# Side-chain preferences of a minibinder against a DUF5615 family PIN-like protein

An isoleucine on a surface helix lies at the heart of the site considered here, offering a hydrophobic foothold among amides and charged side chains. It belongs to the target, a DUF5615 family PIN-like protein from Cytophagales, which is paired with a 71-residue helical minibinder. All structures and binding effects described below are computed; none has been measured.

Target sequence: MSKILIDNNLSVNLIILLEKDFPGSKHVYQLGLHTASDSEIWEFAQKGFDAILSKGKDFYYKAVGSIPPPKLIWITTGNCSNKEIITLLQSKTALIKKFLKTDQNILTL

Starting binder sequence: NPPHGVTLEQLDRMMALARELIAAHRQGYSPPRGELIDYLIKEMGIPQDTAEEFADIIEALYKAEDEEARQ

Structure prediction before any mutation:
Amino acid sequence: MSKILIDNNLSVNLIILLEKDFPGSKHVYQLGLHTASDSEIWEFAQKGFDAILSKGKDFYYKAVGSIPPPKLIWITTGNCSNKEIITLLQSKTALIKKFLKTDQNILTL
Amino acid sequence: NPPHGVTLEQLDRMMALARELIAAHRQGYSPPRGELIDYLIKEMGIPQDTAEEFADIIEALYKAEDEEARQ
Repeated sequence: MSKILIDNNLSVNLIILLEKDFPGSKHVYQLGLHTASDSEIWEFAQKGFDAILSKGKDFYYKAVGSIPPPKLIWITTGNCSNKEIITLLQSKTALIKKFLKTDQNILTL
Repeated sequence: NPPHGVTLEQLDRMMALARELIAAHRQGYSPPRGELIDYLIKEMGIPQDTAEEFADIIEALYKAEDEEARQ
């Protein structure tokens, strides 16, 4: 089962949304990484997560320059409300599952 | 003030509540949205915006459960 690490720029409540389809997923807050640098979060994810879920360009260059894990799931829409993010992730669950089985490193949403 | 508006204990309680809500929904009961939000605020001490987001997530999960049950 695929495990997703949720970055600090996304709601902690998203772990509730992801629990059924991505059990073992965590938010960086749950791991005490909520004040960690992007490099520290990336390095932690390499050891136990299949992907990082984040918005903005925080992890883009790390994903381009490395070999998975982790992959990057990148929410690229700038002014998404939390409700829009919930709807997006739920509608894209199958796409995310398929992406995690490919050799692609970055999924843009 | 806790980061993200909730403590880790509150997050754990919300996750447990979500599981119970989905189980009840499968048996034909879903509390009205307003009652759920009031419970989160008054009994669990959850901030208004966070309680509304939780309710949005629960409604999304109910929809997914209803779709799965049709199949």

In the starting model, the binder's N-terminal loop lies against target Tyr29 and its neighbours. Helix 1 runs past target Gln30, Val12, Ile16 and Glu19, while helix 3 covers target Asn13, Ile16, Leu17 and Ile86 and forms salt bridges with target Lys20. Each step applies one or more edits to the best design so far and is judged against it. Edited positions always belong to the binder.

## 1. Ala18→Ile

With Ala18→Ile, the design is predicted to bind more weakly, and the edit is dropped. The alanine, in helix 1, only grazes target Ile16. A bulky branched residue may not fit there, but the variant cannot be placed reliably on the target, so crowding remains a conjecture.

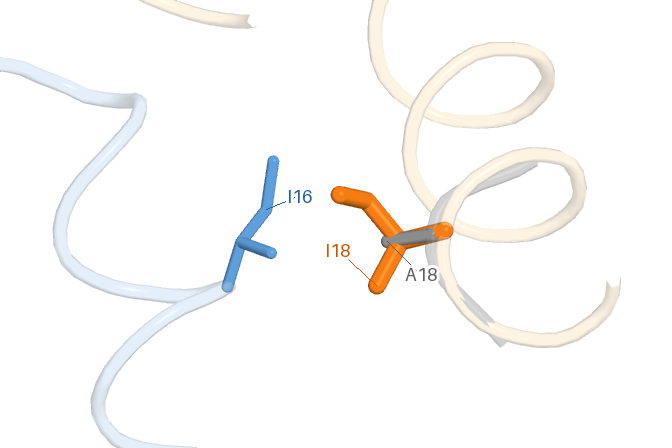
Ala18→Ile beside target Ile16, with the old side chain in gray, the new one in orange and the target in blue. These views use one predicted model apiece and draw its polar contacts as dashes; the text follows the consensus of the predictions, so the two can differ.

## 2. Ala64→Asn

Ala64→Asn leaves predicted binding about the same. This helix 3 alanine scarcely reaches target Gln90, whereas asparagine rests against it and forms a hydrogen bond. Such a bond may do little more than replace bonds to water. Alanine stays.

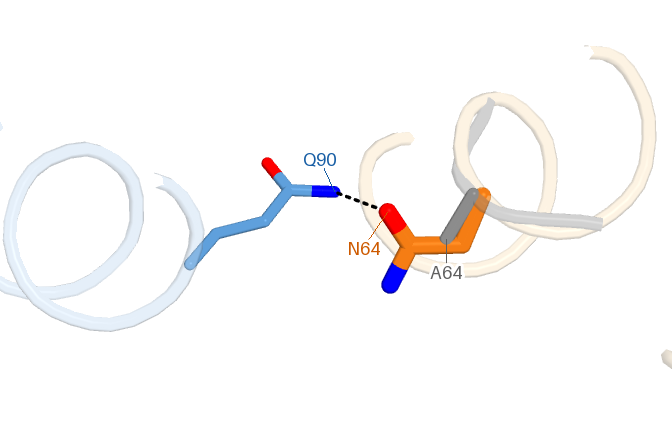
Ala64→Asn beside target Gln90.

## 3. Leu8→Ala + Phe54→Ala

The Leu8→Ala + Phe54→Ala variant is expected to be a far weaker binder and is discarded. Binder Leu8, in helix 1, lies against target Tyr29 and Gln30, and binder Phe54, in helix 3, covers target Ile16. No dependable model of the new complex emerges. Lost hydrophobic packing is a likely cause, though the share of each edit is unknown.

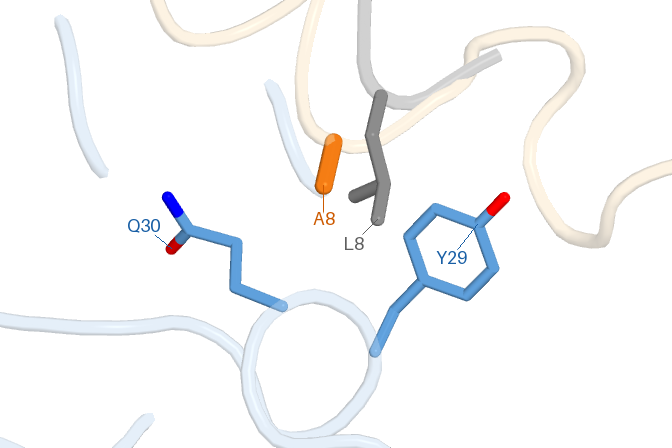
Leu8→Ala with target Tyr29 and Gln30.

## 4. Pro2→His + Phe54→Gln

Predicted binding is weaker with Pro2→His + Phe54→Gln, so neither is kept. The loop proline only brushes target Tyr29, while the phenylalanine ring meets target Ile16. The variant's placement is again uncertain. Both replacements of Phe54 are consistent with a need for a large nonpolar side chain, but each comes with a second edit.

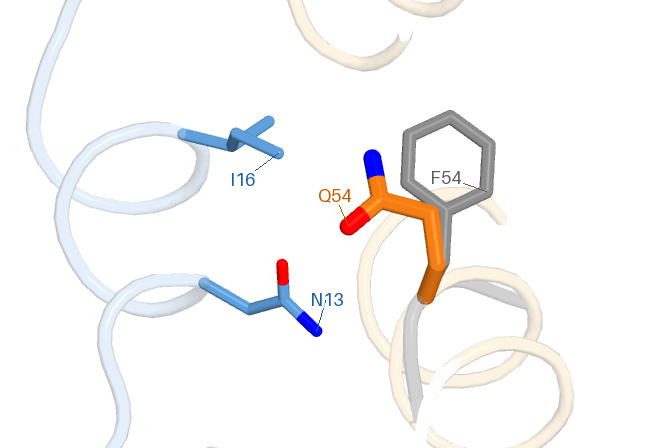
Phe54→Gln, with the variant superimposed on the earlier design's pose, near target Asn13 and Ile16.

## 5. Pro3→Ile

After Pro3→Ile, the design is about as likely to bind as before, by the model. The loop proline touches target Tyr29 and His34, and isoleucine retains only the His34 contact. This edge of the interface appears to tolerate some change, but the starting design remains the best design so far.

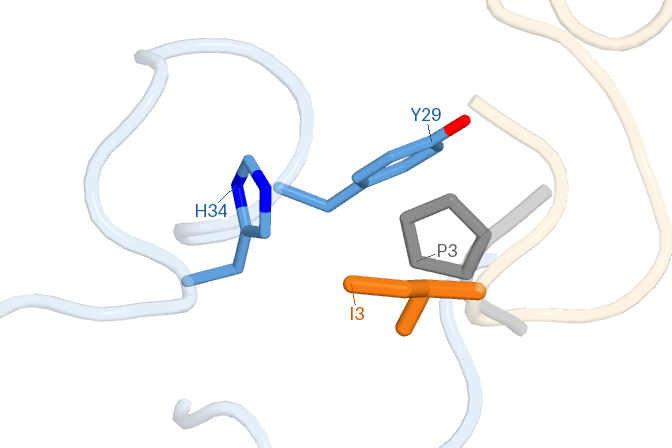
Pro3→Ile with target Tyr29 and His34.

## 6. His4→Tyr + Val6→Asn

The design carrying His4→Tyr + Val6→Asn is predicted to bind more tightly and becomes the best design so far. In the N-terminal loop, tyrosine preserves the histidine's hydrogen bond to target Asn8 and its packing against target Val12, His27 and Tyr29. At position 6, a backbone hydrogen bond to target Tyr29 gives way to a hydrogen bond with target Asn13.

Nearby contacts shift too. Binder Leu11 leaves target Val12 and, with binder Met14, settles against target Ile16, while binder Met15 reaches target Glu19. Binder Pro3 and Glu53 lose their packing against target His34 and Asn13, respectively. The larger ring, the amide pairing and fuller burial of Ile16 could all help, and neither edit can be credited alone.

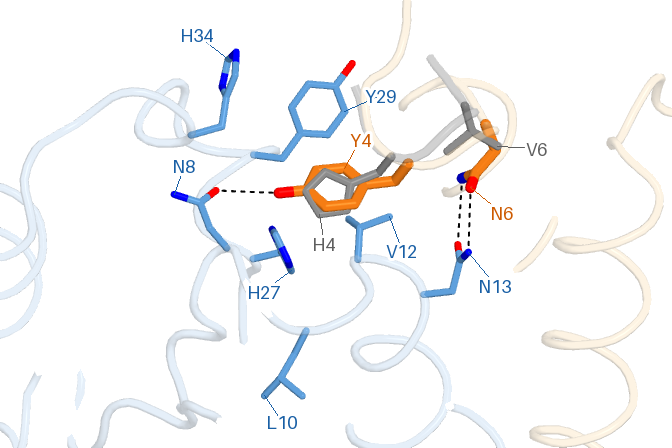
His4→Tyr + Val6→Asn among target Asn8, Val12, Asn13, His27 and Tyr29.

## 7. Ala24→Asp

Ala24→Asp makes predicted binding stronger and is carried forward. Neither residue at this helix 1 position has a lasting contact with the target, and the only interface change is that binder Met14 eases away from target Ile16. The contacts do not explain the gain.

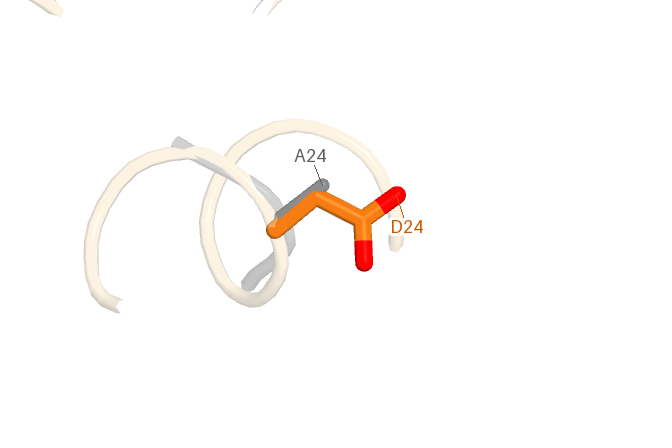
Ala24→Asp, with no target residue near enough to be drawn.

## 8. Met14→Thr

Met14→Thr yields what is expected to be a much weaker binder, and methionine is retained. In helix 1, it lightly touches target Asn13 and Ile16; threonine only skims Ile16, and binder Leu11 also loses contact with Asn13. These changes are small for so large an effect. Threonine, short and branched at its β-carbon, may support the helix or its packing less well.

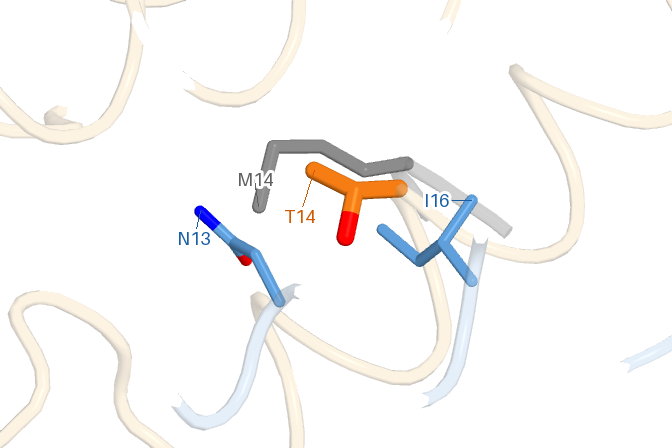
Met14→Thr near target Asn13 and Ile16.

## 9. Ile57→Val + Ala64→Lys

By the model, Ile57→Val + Ala64→Lys makes the design far less likely to bind. Both edits lie in helix 3. Valine meets the same target residues as isoleucine (Asn13, Ile16, Leu17 and Ile86), and lysine trades a faint contact with target Gln90 for a salt bridge to target Asp21. Elsewhere, binder Asn6 loses its bond to target Asn13, and binder Leu11 slips from target Asn13 and Ile16 to Val12. Either the smaller central side chain or the new charge pair might shift the binder, and neither edit is kept.

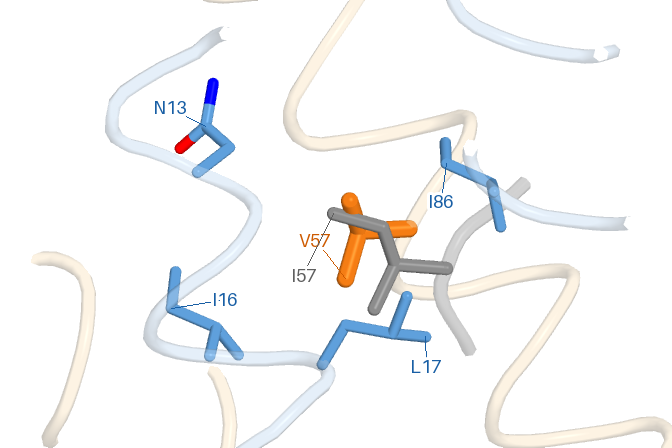
Ile57→Val with target Asn13, Ile16, Leu17 and Ile86.

## 10. Ala60→Ser

The Ala60→Ser variant is predicted to bind more weakly and is set aside. Alanine in helix 3 rests against target Gln90, whereas serine hydrogen-bonds to it through both backbone and side chain. Stripping water from a hydroxyl near the hydrophobic patch may cost more than these bonds return.

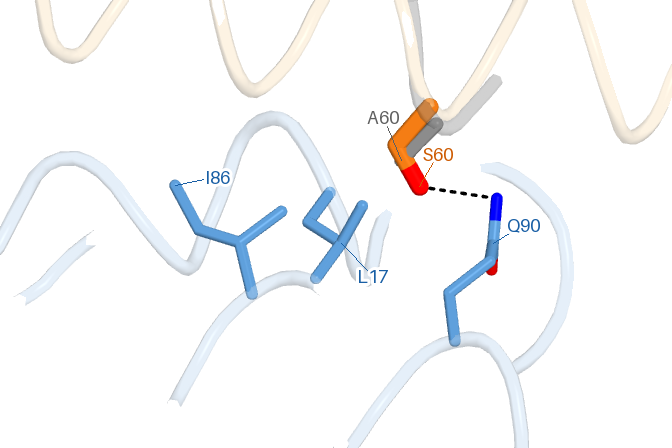
Ala60→Ser with target Leu17, Ile86 and Gln90.

## 11. Met15→Asn + Asp56→Thr

Met15→Asn + Asp56→Thr weakens predicted binding and is not adopted. The helix 1 methionine spans target Ile15, Ile16 and Glu19, but the shorter, polar asparagine reaches only Ile16, and the salt bridge from binder Arg19 to target Glu19 disappears. In helix 3, threonine keeps the aspartate's contact with target Lys83 and adds target Ile86. The losses along helix 1 offer a plausible explanation, although the edits are not separated.

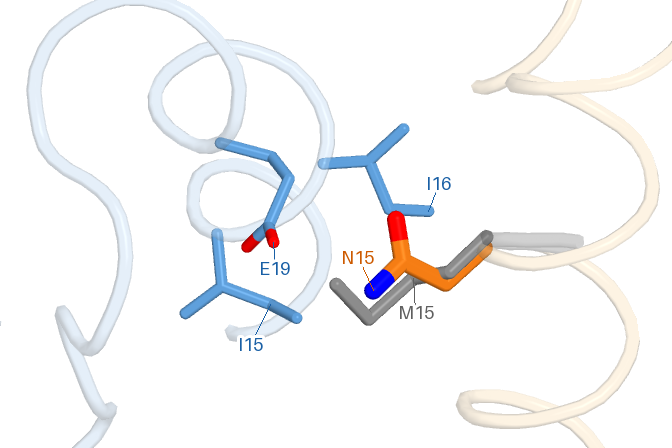
Met15→Asn with target Ile15, Ile16 and Glu19.

## 12. Leu61→Phe + Glu68→Val

A far weaker binder is expected from Leu61→Phe + Glu68→Val, and the pair is rejected. Beforehand, these helix 3 residues supply packing against target Leu17 and a salt bridge to target Lys20, respectively. Afterwards the model finds no trustworthy binding arrangement. Added bulk, lost charge pairing or both could be responsible.

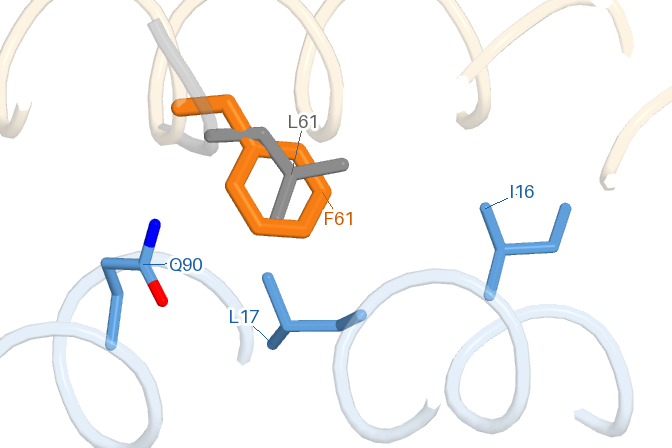
Leu61→Phe near target Ile16, Leu17 and Gln90.

## 13. Ile57→Leu

With Ile57→Leu, predicted binding is weaker, so isoleucine stays. Leucine still meets target Asn13, Ile16 and Ile86 but misses target Leu17, and binder Met15 comes away from target Ile16. Because the two side chains are isomers, the result suggests that shape matters here as well as hydrophobicity. The valine variant of step 9 is compatible with that reading.

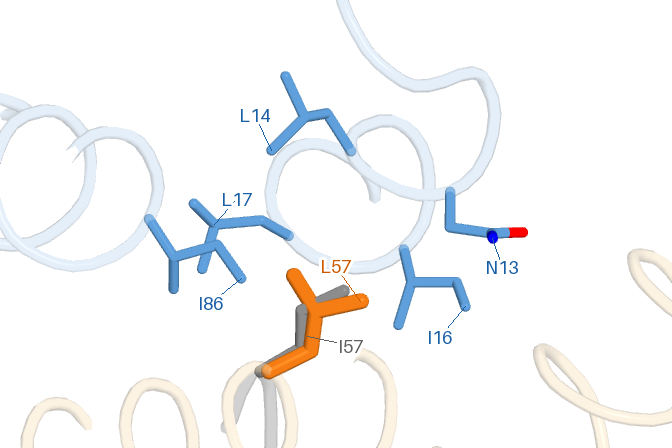
Ile57→Leu among target Asn13, Leu14, Ile16, Leu17 and Ile86.

## 14. Met14→Lys + Asp56→Phe

The Met14→Lys + Asp56→Phe design is predicted to bind much more weakly and is discarded. Lysine replaces the methionine's light contacts with a hydrogen bond to target Asn13, while binder Asn6 loses its own bond to that residue and binder Leu11 moves off target Asn13 and Ile16. Phenylalanine adds packing against target Ile86 but removes a negative charge beside target Lys83, which now has binder Arg33 close by. Competition for Asn13 and repulsion between positive charges are both possible causes.

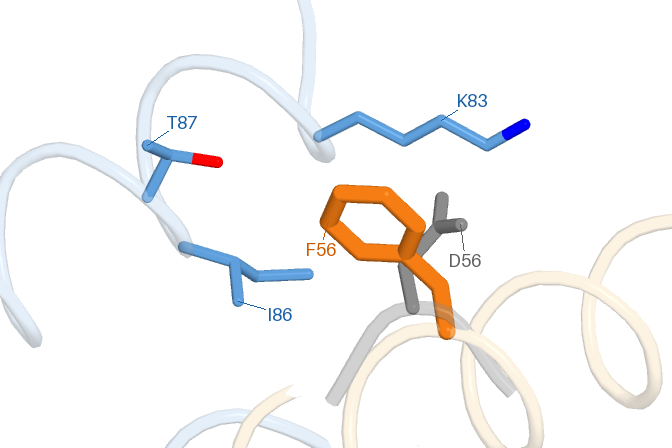
Asp56→Phe with target Lys83, Ile86 and Thr87.

## 15. Ile46→Leu + Gln48→Arg

Ile46→Leu + Gln48→Arg is expected to give a stronger binder, and both edits join the best design so far. Position 46 lies in a loop and position 48 in helix 3, and neither holds a contact with the target before or after. Binder Met14 does regain its packing against target Ile16. An indirect effect on the fold is conceivable, but the contacts identify neither a mechanism nor the responsible edit.

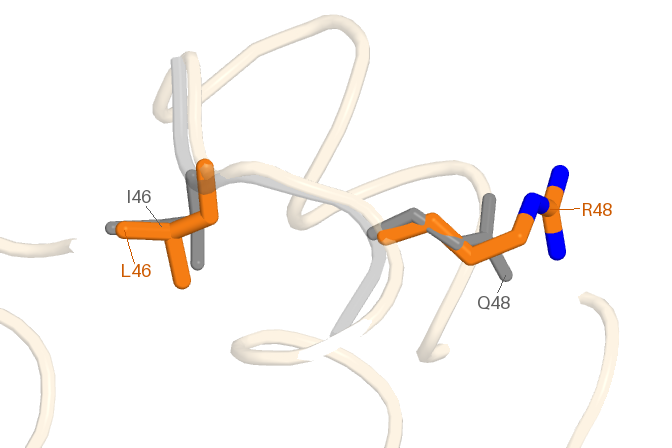
Ile46→Leu + Gln48→Arg, with no target residue within drawing range.

## 16. Met15→Arg

Met15→Arg leaves the design less likely to bind, by the model, and is dropped. Arginine keeps the contact with target Ile16 and forms a salt bridge to target Glu19, but gives up target Ile15. Since binder Arg19 already pairs with that glutamate, another positive charge may not repay the lost nonpolar packing. Asparagine at this position also loses Ile15.

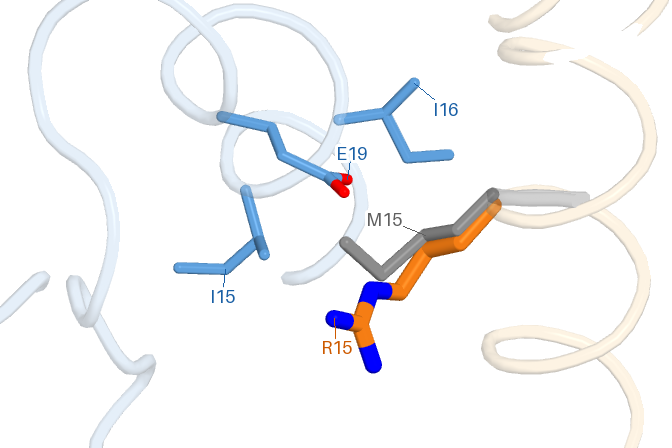
Met15→Arg with target Ile15, Ile16 and Glu19.

## 17. Ala18→Ser + Gly34→Ala

Predicted binding is essentially unchanged by Ala18→Ser + Gly34→Ala, and the pair is not carried forward. Serine, like alanine, sits at the margin of target Ile16, and it also brushes target Glu19. Position 34, in helix 2, has no persistent target contact in either form. Taken with step 1, this suggests that position 18 accepts small residues more readily than bulky ones.

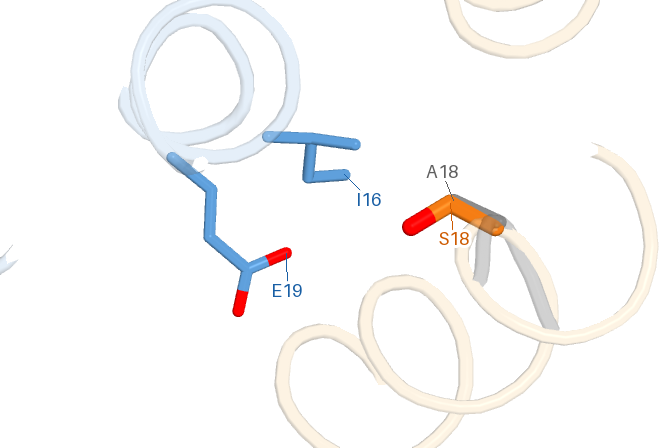
Ala18→Ser near target Ile16 and Glu19.

## 18. Leu61→Phe

On its own, Leu61→Phe makes predicted binding far weaker, and leucine is kept. The ring preserves the contact with target Leu17 and adds target Ile16, so lost contacts are not the explanation. A large, rigid side chain may instead keep helix 3 from seating well. This edit could suffice to explain step 12, which leaves the contribution of binder Glu68 unresolved.

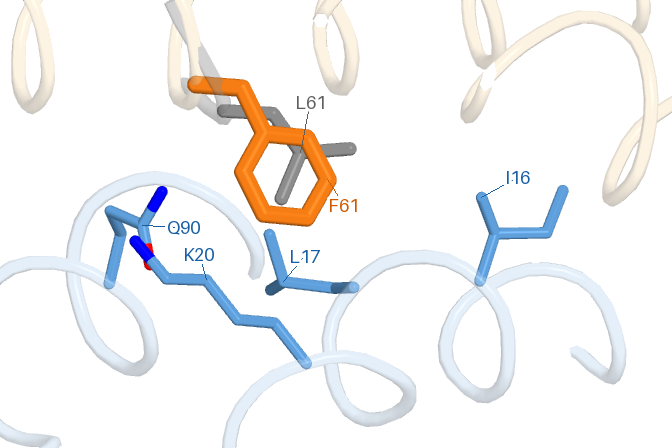
Leu61→Phe with target Ile16, Leu17, Lys20 and Gln90.

## The resulting design

The best design overall comes from step 15 and carries His4→Tyr + Val6→Asn + Ala24→Asp + Ile46→Leu + Gln48→Arg. It is predicted to bind far more tightly than the starting design, and its interface is modelled with confidence.

Final binder sequence: NPPYGNTLEQLDRMMALARELIADHRQGYSPPRGELIDYLIKEMGLPRDTAEEFADIIEALYKAEDEEARQ

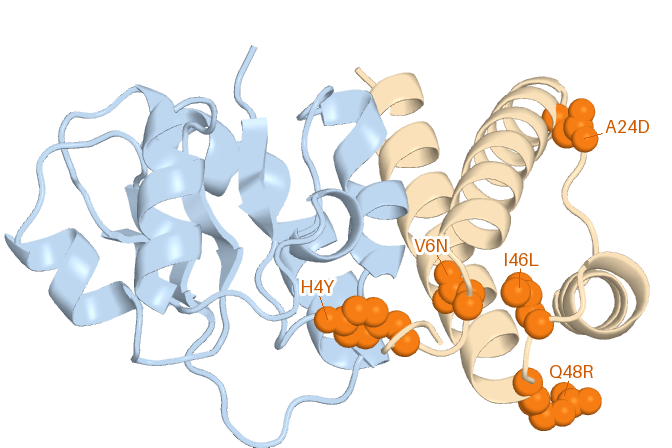
The final complex, with the target in pale blue, the binder in pale orange and the side chains that differ from the start as orange spheres.

## What the target wants from a binder

The predictions favor closely fitted nonpolar side chains around target Ile16 and Leu17: isoleucine at binder position 57, leucine at 61 and methionine at 14 and 15. Binder Phe54 probably belongs with them, as does binder Leu8 against target Tyr29 and Gln30, although both are tested only in paired edits. Small residues suit positions 18 and 60, with alanine preferred to serine at 60.

Around this centre, the favored loop combines binder Tyr4, against target Val12, His27 and Tyr29, with binder Asn6, bonded to target Asn13. The final model also retains hydrogen bonds from binder Glu53 to target Ser11 and Asn13, and salt bridges from binder Arg19 to target Glu19 and from binder Glu65 and Glu68 to target Lys20, though their individual worth is untested. Away from the interface, the predictions favor binder Asp24 and the pair Leu46 and Arg48, for reasons that remain unclear.

The edits to avoid, by the model, are those that enlarge, shorten, reshape or add polarity to the central hydrophobic side chains. An added hydrogen bond or salt bridge is no assurance of stronger predicted binding, especially when existing packing is disturbed along with it.